Target, an MmcQ/YjbR family DNA-binding protein from Coprobacter: MTVEDLRDYCLSLPGVTEKMPWIGRKVYSGGLCFYICGKWFCFCDVDNFDFINIKLPSEMGEELRSEYDAVRPGWHMNKKYWNSIYPGRDLSDVRIKELIRISYDTVVASLPLKDRTGLMPQEST

Starting design, a 66-residue minibinder: MTKEEVIRIVDERLPKEVAAEVREALEYFGLGIFALALVREILEEYNIEPPKSIQQLLEEFKKEEQ

Structure prediction before any mutation:
Amino acid sequence: MTVEDLRDYCLSLPGVTEKMPWIGRKVYSGGLCFYICGKWFCFCDVDNFDFINIKLPSEMGEELRSEYDAVRPGWHMNKKYWNSIYPGRDLSDVRIKELIRISYDTVVASLPLKDRTGLMPQEST
Amino acid sequence: MTKEEVIRIVDERLPKEVAAEVREALEYFGLGIFALALVREILEEYNIEPPKSIQQLLEEFKKEEQ
């Protein structure tokens, strides 16, 4: 999995935007964050792309960390919900994308109902 | 020093857009080496001397990285 693979997948999800909040800073200038309704669901460091960070239900994260070397407590984050996922270990890229989708759904489910309805595509076709 | 004290400092002393950068880092990274290093960098850019408590916390967290 490359940074481009990650970007392509995350941006394919409904309503996702990306930002590098600290570009131009010395501190974490390579931080690339993916948002749904203004909330992070996934982020990485494009200058040191060793792992990605996602928010999972706490019980799921605990199971994954106990089962997979590729799943570690979140890098500098609330370790109850955030997990660092290391590509190229004991999880396939397909499985990692499934976990990213779960992170997206987890964050969406935490939003007030009114904010979720603003996400729905206004497709007339 | 607490996360709330850091938030008060940035809200009182920095432009709204810049304070938002710090608040975002605190929201996801909490009170740790990353957010504090960011706060120090930004305060210095605005010619505000970072409080000694922030500098002390940074030194403590850097020692713990070993």

The site combines target strand residues, including Tyr35, Lys39, Trp40, Phe43 and Trp82, with loop residues in the stretches Pro21–Tyr28 and Trp75–Asn78. The binder meets this aromatic and basic surface with its second and third helices. All structures and outcomes are computational predictions rather than measurements. Each variant is made from, and compared with, the running best binder.

## Variant 1: E24D

Binder Glu24, in helix 2, lies against target Pro21, Tyr35 and Trp40 and hydrogen-bonds to both aromatic residues. E24D is expected to weaken the complex, so the starting design is retained. No reliable binding pose emerges. Aspartate keeps the charge but is one methylene shorter, and probably cannot reach the same partners.

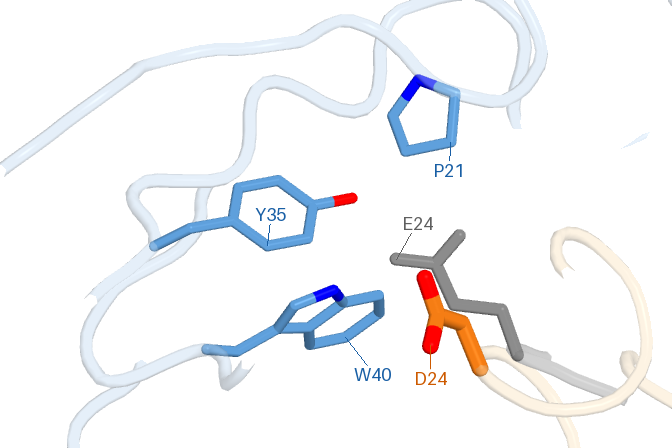
E24D beside target Pro21, Tyr35 and Trp40, with the old side chain gray, the new one orange and target residues blue. Only one of the repeated predictions is pictured each time, with dashes for its possible hydrogen bonds; only those that persist from model to model count as bonds in the text.

## Variant 2: E21H/E41D/E45W

Binder Glu21 (helix 2) and Glu45 (helix 3) form salt bridges with target Arg25, while binder Glu41 (helix 3) hydrogen-bonds to the backbone of target Lys26 and Val27. The prediction classifies E21H/E41D/E45W as strongly affinity-reducing, and it is discarded. Its placement is uncertain. Lost charge pairing with Arg25 is a plausible cause, although the changes cannot be separated.

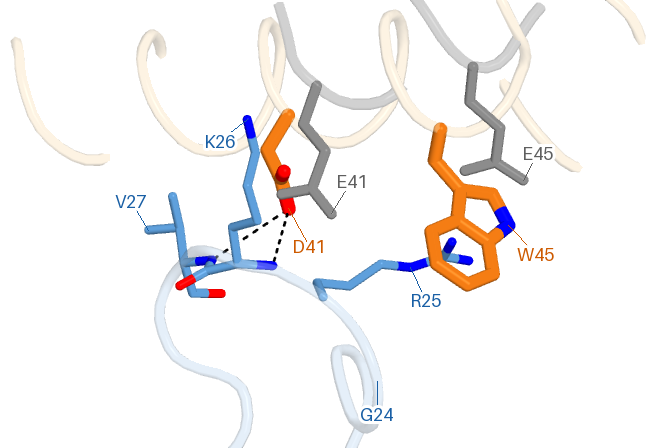
E41D and E45W near target Gly24, Arg25, Lys26 and Val27.

## Variant 3: L38F

Binder Leu38, in helix 3, rests against target Trp22 and Arg25. Owing to L38F, the modelled complex weakens, and leucine stays. The new contacts cannot be assigned with confidence, but a larger, rigid ring may fit poorly against this loop.

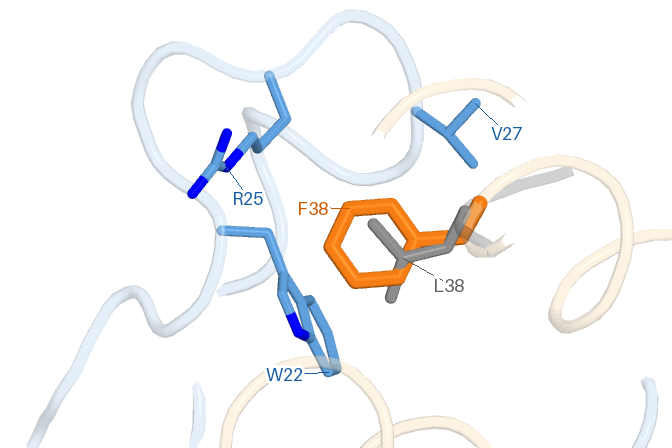
L38F with target Trp22, Arg25 and Val27.

## Variant 4: E24V

This change places a small, branched hydrophobic residue where binder Glu24 hydrogen-bonds to target Tyr35 and Trp40. Following E24V, the complex is predicted to be less stable, and the change is dropped. No dependable pose is obtained. Together with E24D, the result suggests that the position needs both reach and a hydrogen-bond acceptor.

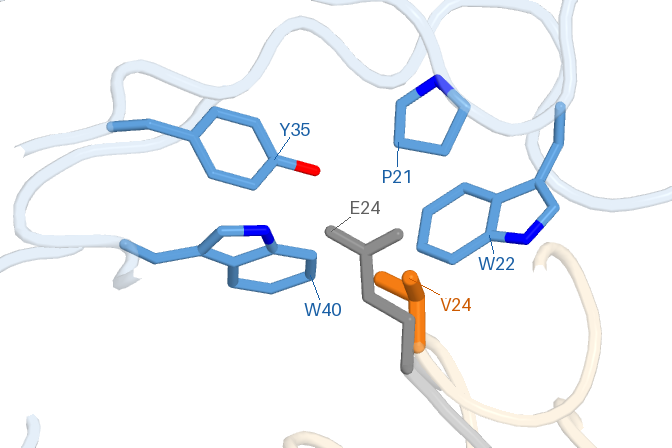
E24V with target Pro21, Trp22, Tyr35 and Trp40.

## Variant 5: F34V

Binder Phe34, in helix 3, only grazes target Val27. The predicted effect of F34V is stronger binding, and this variant becomes the running best. Valine settles against target Trp75 and His76, while binder Ile33 gains contact with target His76 and binder Leu38 with target Val27. Removing a bulky, little-used ring probably lets the helix seat more closely.

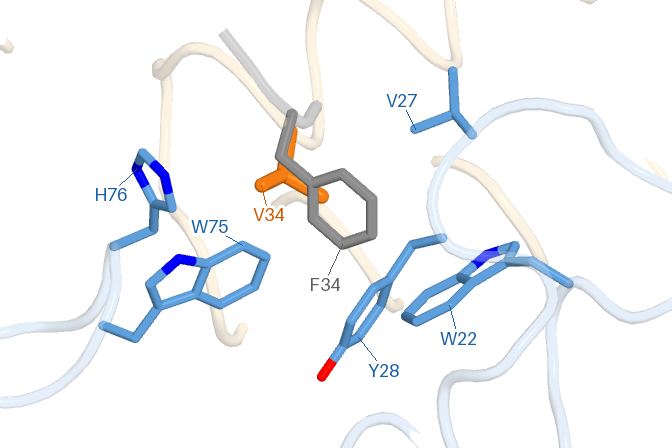
F34V among target Trp22, Val27, Tyr28, Trp75 and His76.

## Variant 6: F29D

Binder Phe29, in helix 2, is surrounded by target Trp22, Tyr28, Trp40, Phe43, Trp75, His76 and Met77. F29D is expected to weaken the complex greatly and is not kept. The variant cannot be placed reliably. Aspartate would probably leave this largely aromatic pocket underfilled, and burying its charge would mean stripping away tightly held water.

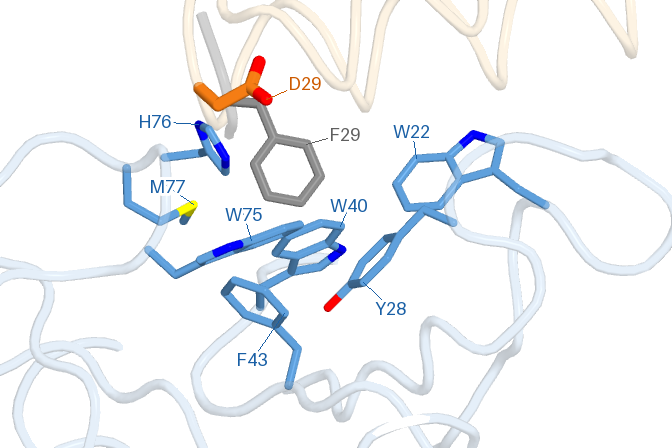
F29D laid onto the earlier design's pose, among target Trp22, Tyr28, Trp40, Phe43, Trp75, His76 and Met77.

## Variant 7: I33V

Binder Ile33, in helix 3, leans on target His76. I33V is classified as about affinity-neutral in the prediction, and the running best is unchanged. The shorter valine only brushes the histidine, suggesting that this contact contributes little.

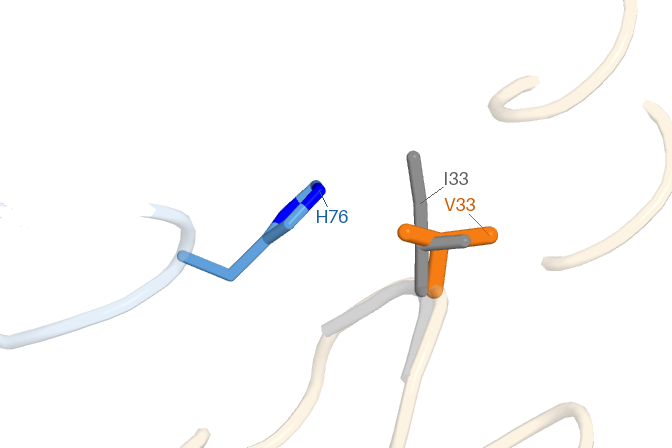
I33V beside target His76.

## Variant 8: I33V/A37K/P50L

In helix 3, binder Ile33 touches target His76 and binder Ala37 touches target Val27; binder Pro50, in a loop, has no persistent target contact. Owing to I33V/A37K/P50L, the modelled complex strengthens, and all three changes are carried forward.

Binder Val33 skims His76, Lys37 keeps the contact with target Val27, and Leu50 finds no steady partner. Since I33V alone is about neutral, the gain probably involves A37K, P50L or the combination. The contacts do not explain it.

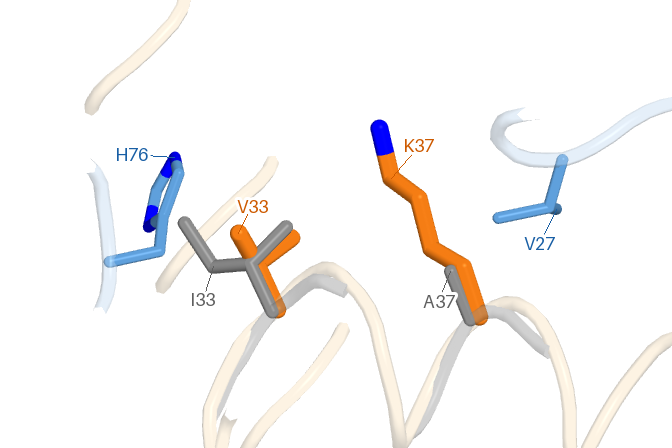
A37K and I33V with target Val27 and His76.

## Variant 9: E21L

Binder Glu21 lies against target Trp22, makes a backbone hydrogen bond to it and pairs with target Arg25. Following E21L, the computed complex is less stable, so glutamate remains. Leucine preserves only the backbone bond, and binder Leu38 loses contact with Arg25. Losing the salt bridge and the side-chain packing probably accounts for the decline.

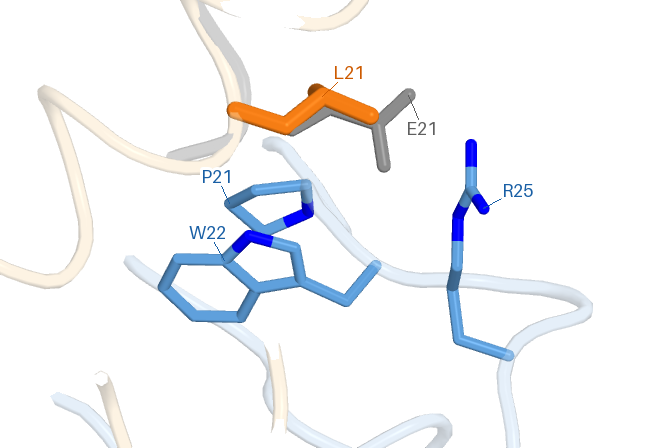
E21L with target Pro21, Trp22 and Arg25.

## Variant 10: E27H/V34S/I42S

Binder Glu27 (helix 2) forms a salt bridge with target Lys39. In helix 3, Val34 contacts target Trp75 and His76, and Ile42 contacts target Arg25. The expected effect of E27H/V34S/I42S is weaker binding, and the set is discarded.

Binder His27 has no lasting partner, Ser34 moves to target Tyr28, and Ser42 hydrogen-bonds to target Arg25. Elsewhere, the binder gains contacts with target Tyr28 but loses some with target Trp22 and Val27. The new interactions apparently do not repay the lost salt bridge and packing, though no single change can be blamed.

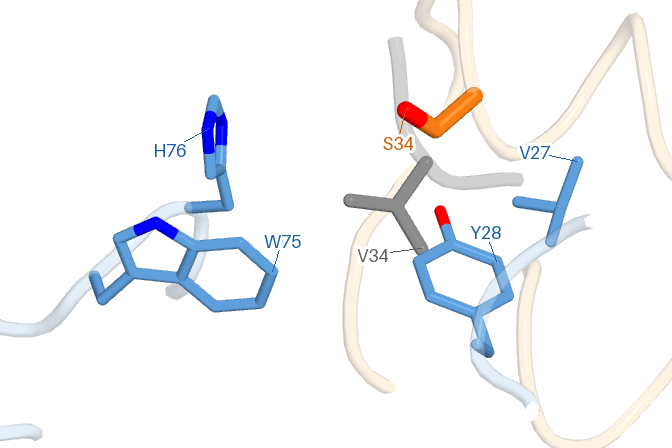
V34S with target Val27, Tyr28, Trp75 and His76.

## Variant 11: E21K/E41L/E45A

Binder Glu21 and Glu45 pair with target Arg25, and binder Glu41 hydrogen-bonds to the adjoining target backbone. The computed classification of E21K/E41L/E45A is strongly affinity-reducing, and the running best stands. No trustworthy pose results. As in variant 2, both acidic partners of Arg25 disappear, and here the added lysine may also repel the basic loop.

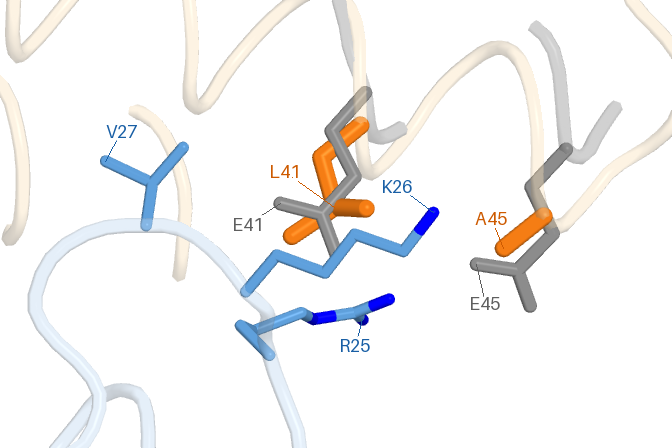
E41L and E45A laid onto the earlier design's pose, beside target Arg25, Lys26 and Val27.

## Variant 12: E21W

A large aromatic residue replaces binder Glu21, the partner of target Trp22 and Arg25. Owing to E21W, the predicted complex weakens sharply, and the change is rejected. At this position only the backbone bond to Trp22 survives, and binder Leu38 separates from target Val27. As with leucine, hydrophobic surface seems no substitute for the carboxylate, and the extra bulk may add to the cost.

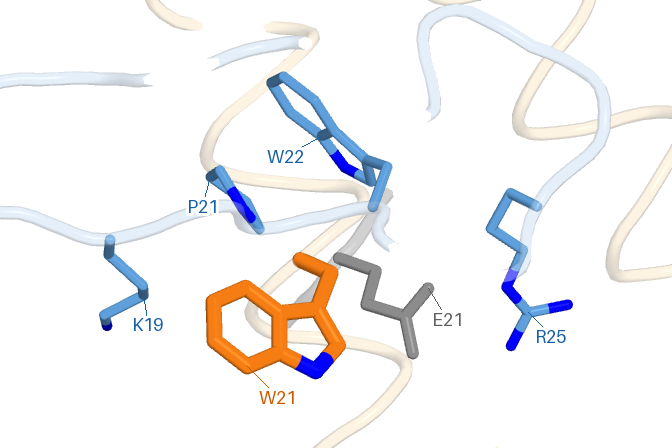
E21W with target Lys19, Pro21, Trp22 and Arg25.

## Variant 13: E24L/F29V/I42E

Binder Glu24 hydrogen-bonds to target Tyr35 and Trp40, binder Phe29 fills the aromatic pocket, and binder Ile42 touches target Arg25. Following E24L/F29V/I42E, the complex is predicted to be far less stable, and none of the changes is kept. The pose is unresolved. Lost hydrogen bonds and an underfilled pocket would agree with the earlier single changes, while the contribution of I42E is unknown.

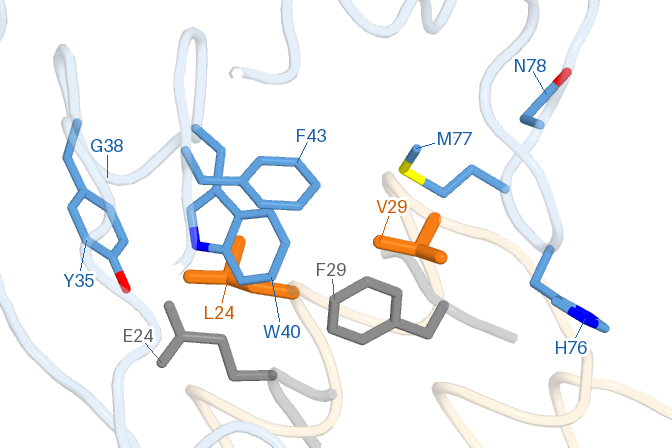
F29V and E24L with target residues including Tyr35, Trp40, Phe43, His76 and Met77.

## Variant 14: Y28L

Binder Tyr28, in helix 2, hydrogen-bonds to the backbone of target Trp40 and nestles against target Trp40, Met77 and Trp82. Y28L is expected to weaken the complex severely, so tyrosine is retained.

Leucine contacts target Trp40, Phe43 and Trp82, but the hydrogen bond is gone. Binder Glu24 loses its bond to Trp40 while gaining a salt bridge with target Lys19, and binder Glu27 trades its pairing with target Lys39 for contact with Trp40. The tyrosine probably helps align its neighbors with their partners.

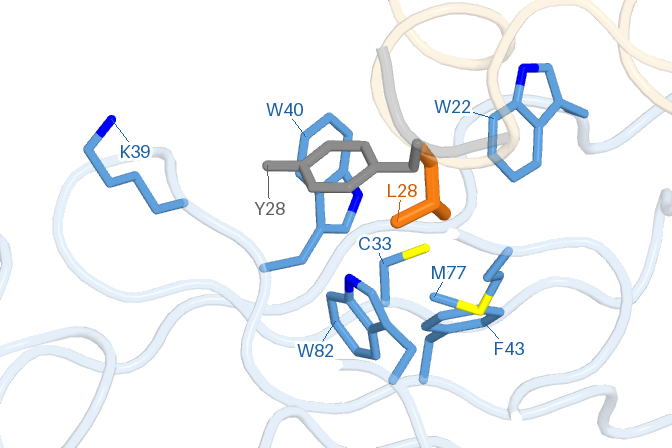
Y28L with target residues including Trp22, Lys39, Trp40, Phe43, Met77 and Trp82.

## Variant 15: E41Y

Binder Glu41 lies along target Arg25 and Lys26 and hydrogen-bonds to the backbone of target Lys26 and Val27. The predicted effect of E41Y is that binding strengthens, making this the running best.

Tyrosine gives up those bonds and rests against Lys26 and Val27. Binder Val34 and Leu38 now touch target Tyr28, with Val34 adding a backbone hydrogen bond, although binder Glu24, Phe29 and Lys37 lose some packing. The ring may cover the loop's nonpolar surface better, while the acidic partners of target Arg25 remain in place.

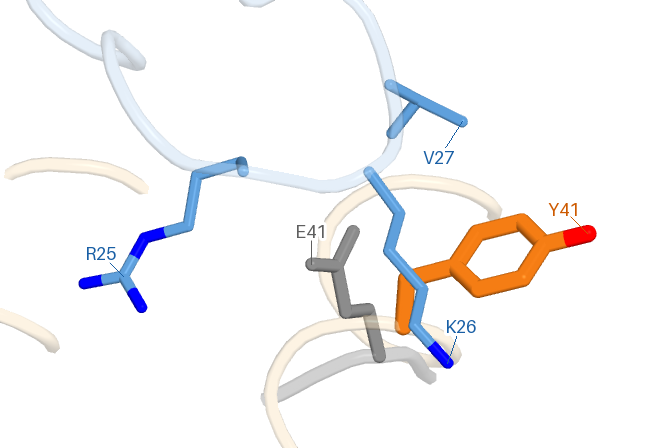
E41Y with target Arg25, Lys26 and Val27.

## Variant 16: G32D

Binder Gly32, in the loop between helices 2 and 3, makes no consistent target contact. G32D is classified by the prediction as strongly affinity-reducing and is dropped. Aspartate touches and hydrogen-bonds to target His76, so the contacts do not explain the loss. The turn may need a backbone geometry that glycine adopts more readily.

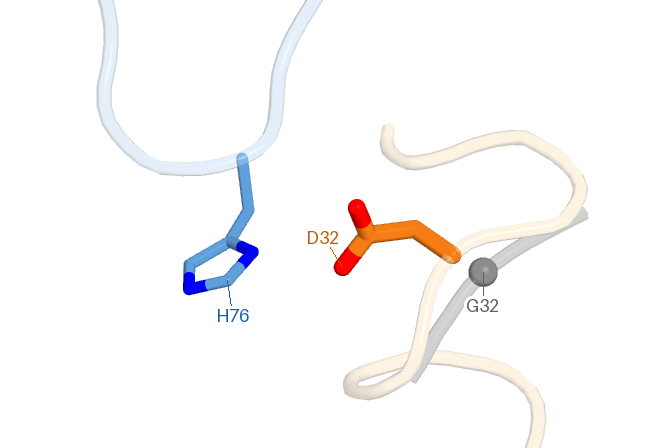
G32D beside target His76.

## Variant 17: V18A

Binder Val18, in helix 2, makes only glancing contact with target Arg25. With V18A, the modelled complex stays about as stable as before, and the running best is retained. Alanine likewise just reaches Arg25, consistent with a peripheral position. The backbone bond between binder Val34 and target Tyr28 disappears at little apparent cost.

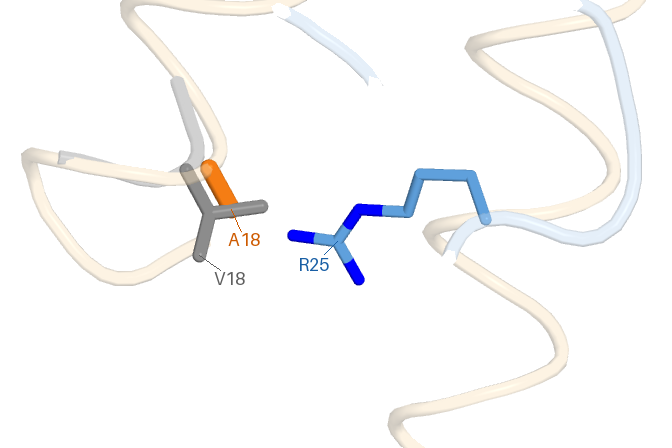
V18A beside target Arg25.

## Overall best design

The best design is variant 15, which carries I33V/F34V/A37K/E41Y/P50L. Its interface is modelled with confidence, and it is predicted to bind far better than the starting design.

Final sequence: MTKEEVIRIVDERLPKEVAAEVREALEYFGLGVVALKLVRYILEEYNIELPKSIQQLLEEFKKEEQ

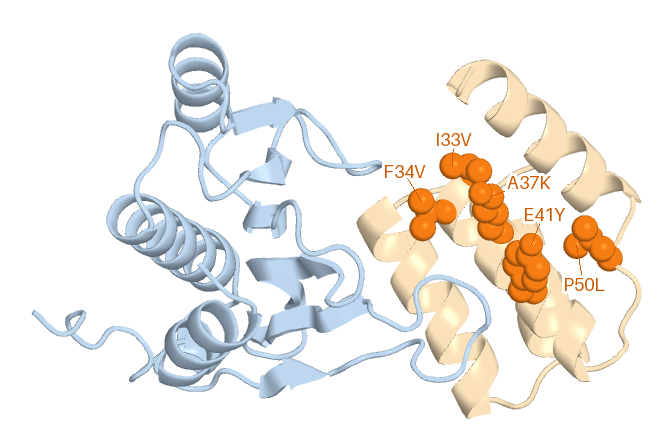
The final complex, with the target pale blue, the binder pale orange and side chains that differ from the start as orange spheres.

## What the predictions favor

On binder helix 2, the predictions favor Phe29 in the aromatic pocket and Tyr28 hydrogen-bonded to the backbone of target Trp40. They also favor glutamate at binder position 24, long enough to reach target Tyr35 and Trp40, and at position 21, paired with target Arg25. Binder Glu27 and Glu45 supply further salt bridges, though neither is tested alone.

On binder helix 3, they favor a compact valine at 34, leucine over phenylalanine at 38, and tyrosine at 41 against target Lys26 and Val27. Binder Val33, Lys37 and Leu50 are supported only as a set.

The predictions argue against placing an acid in the aromatic pocket, removing the acids around target Arg25, or replacing binder Gly32 with aspartate, even though that adds a contact.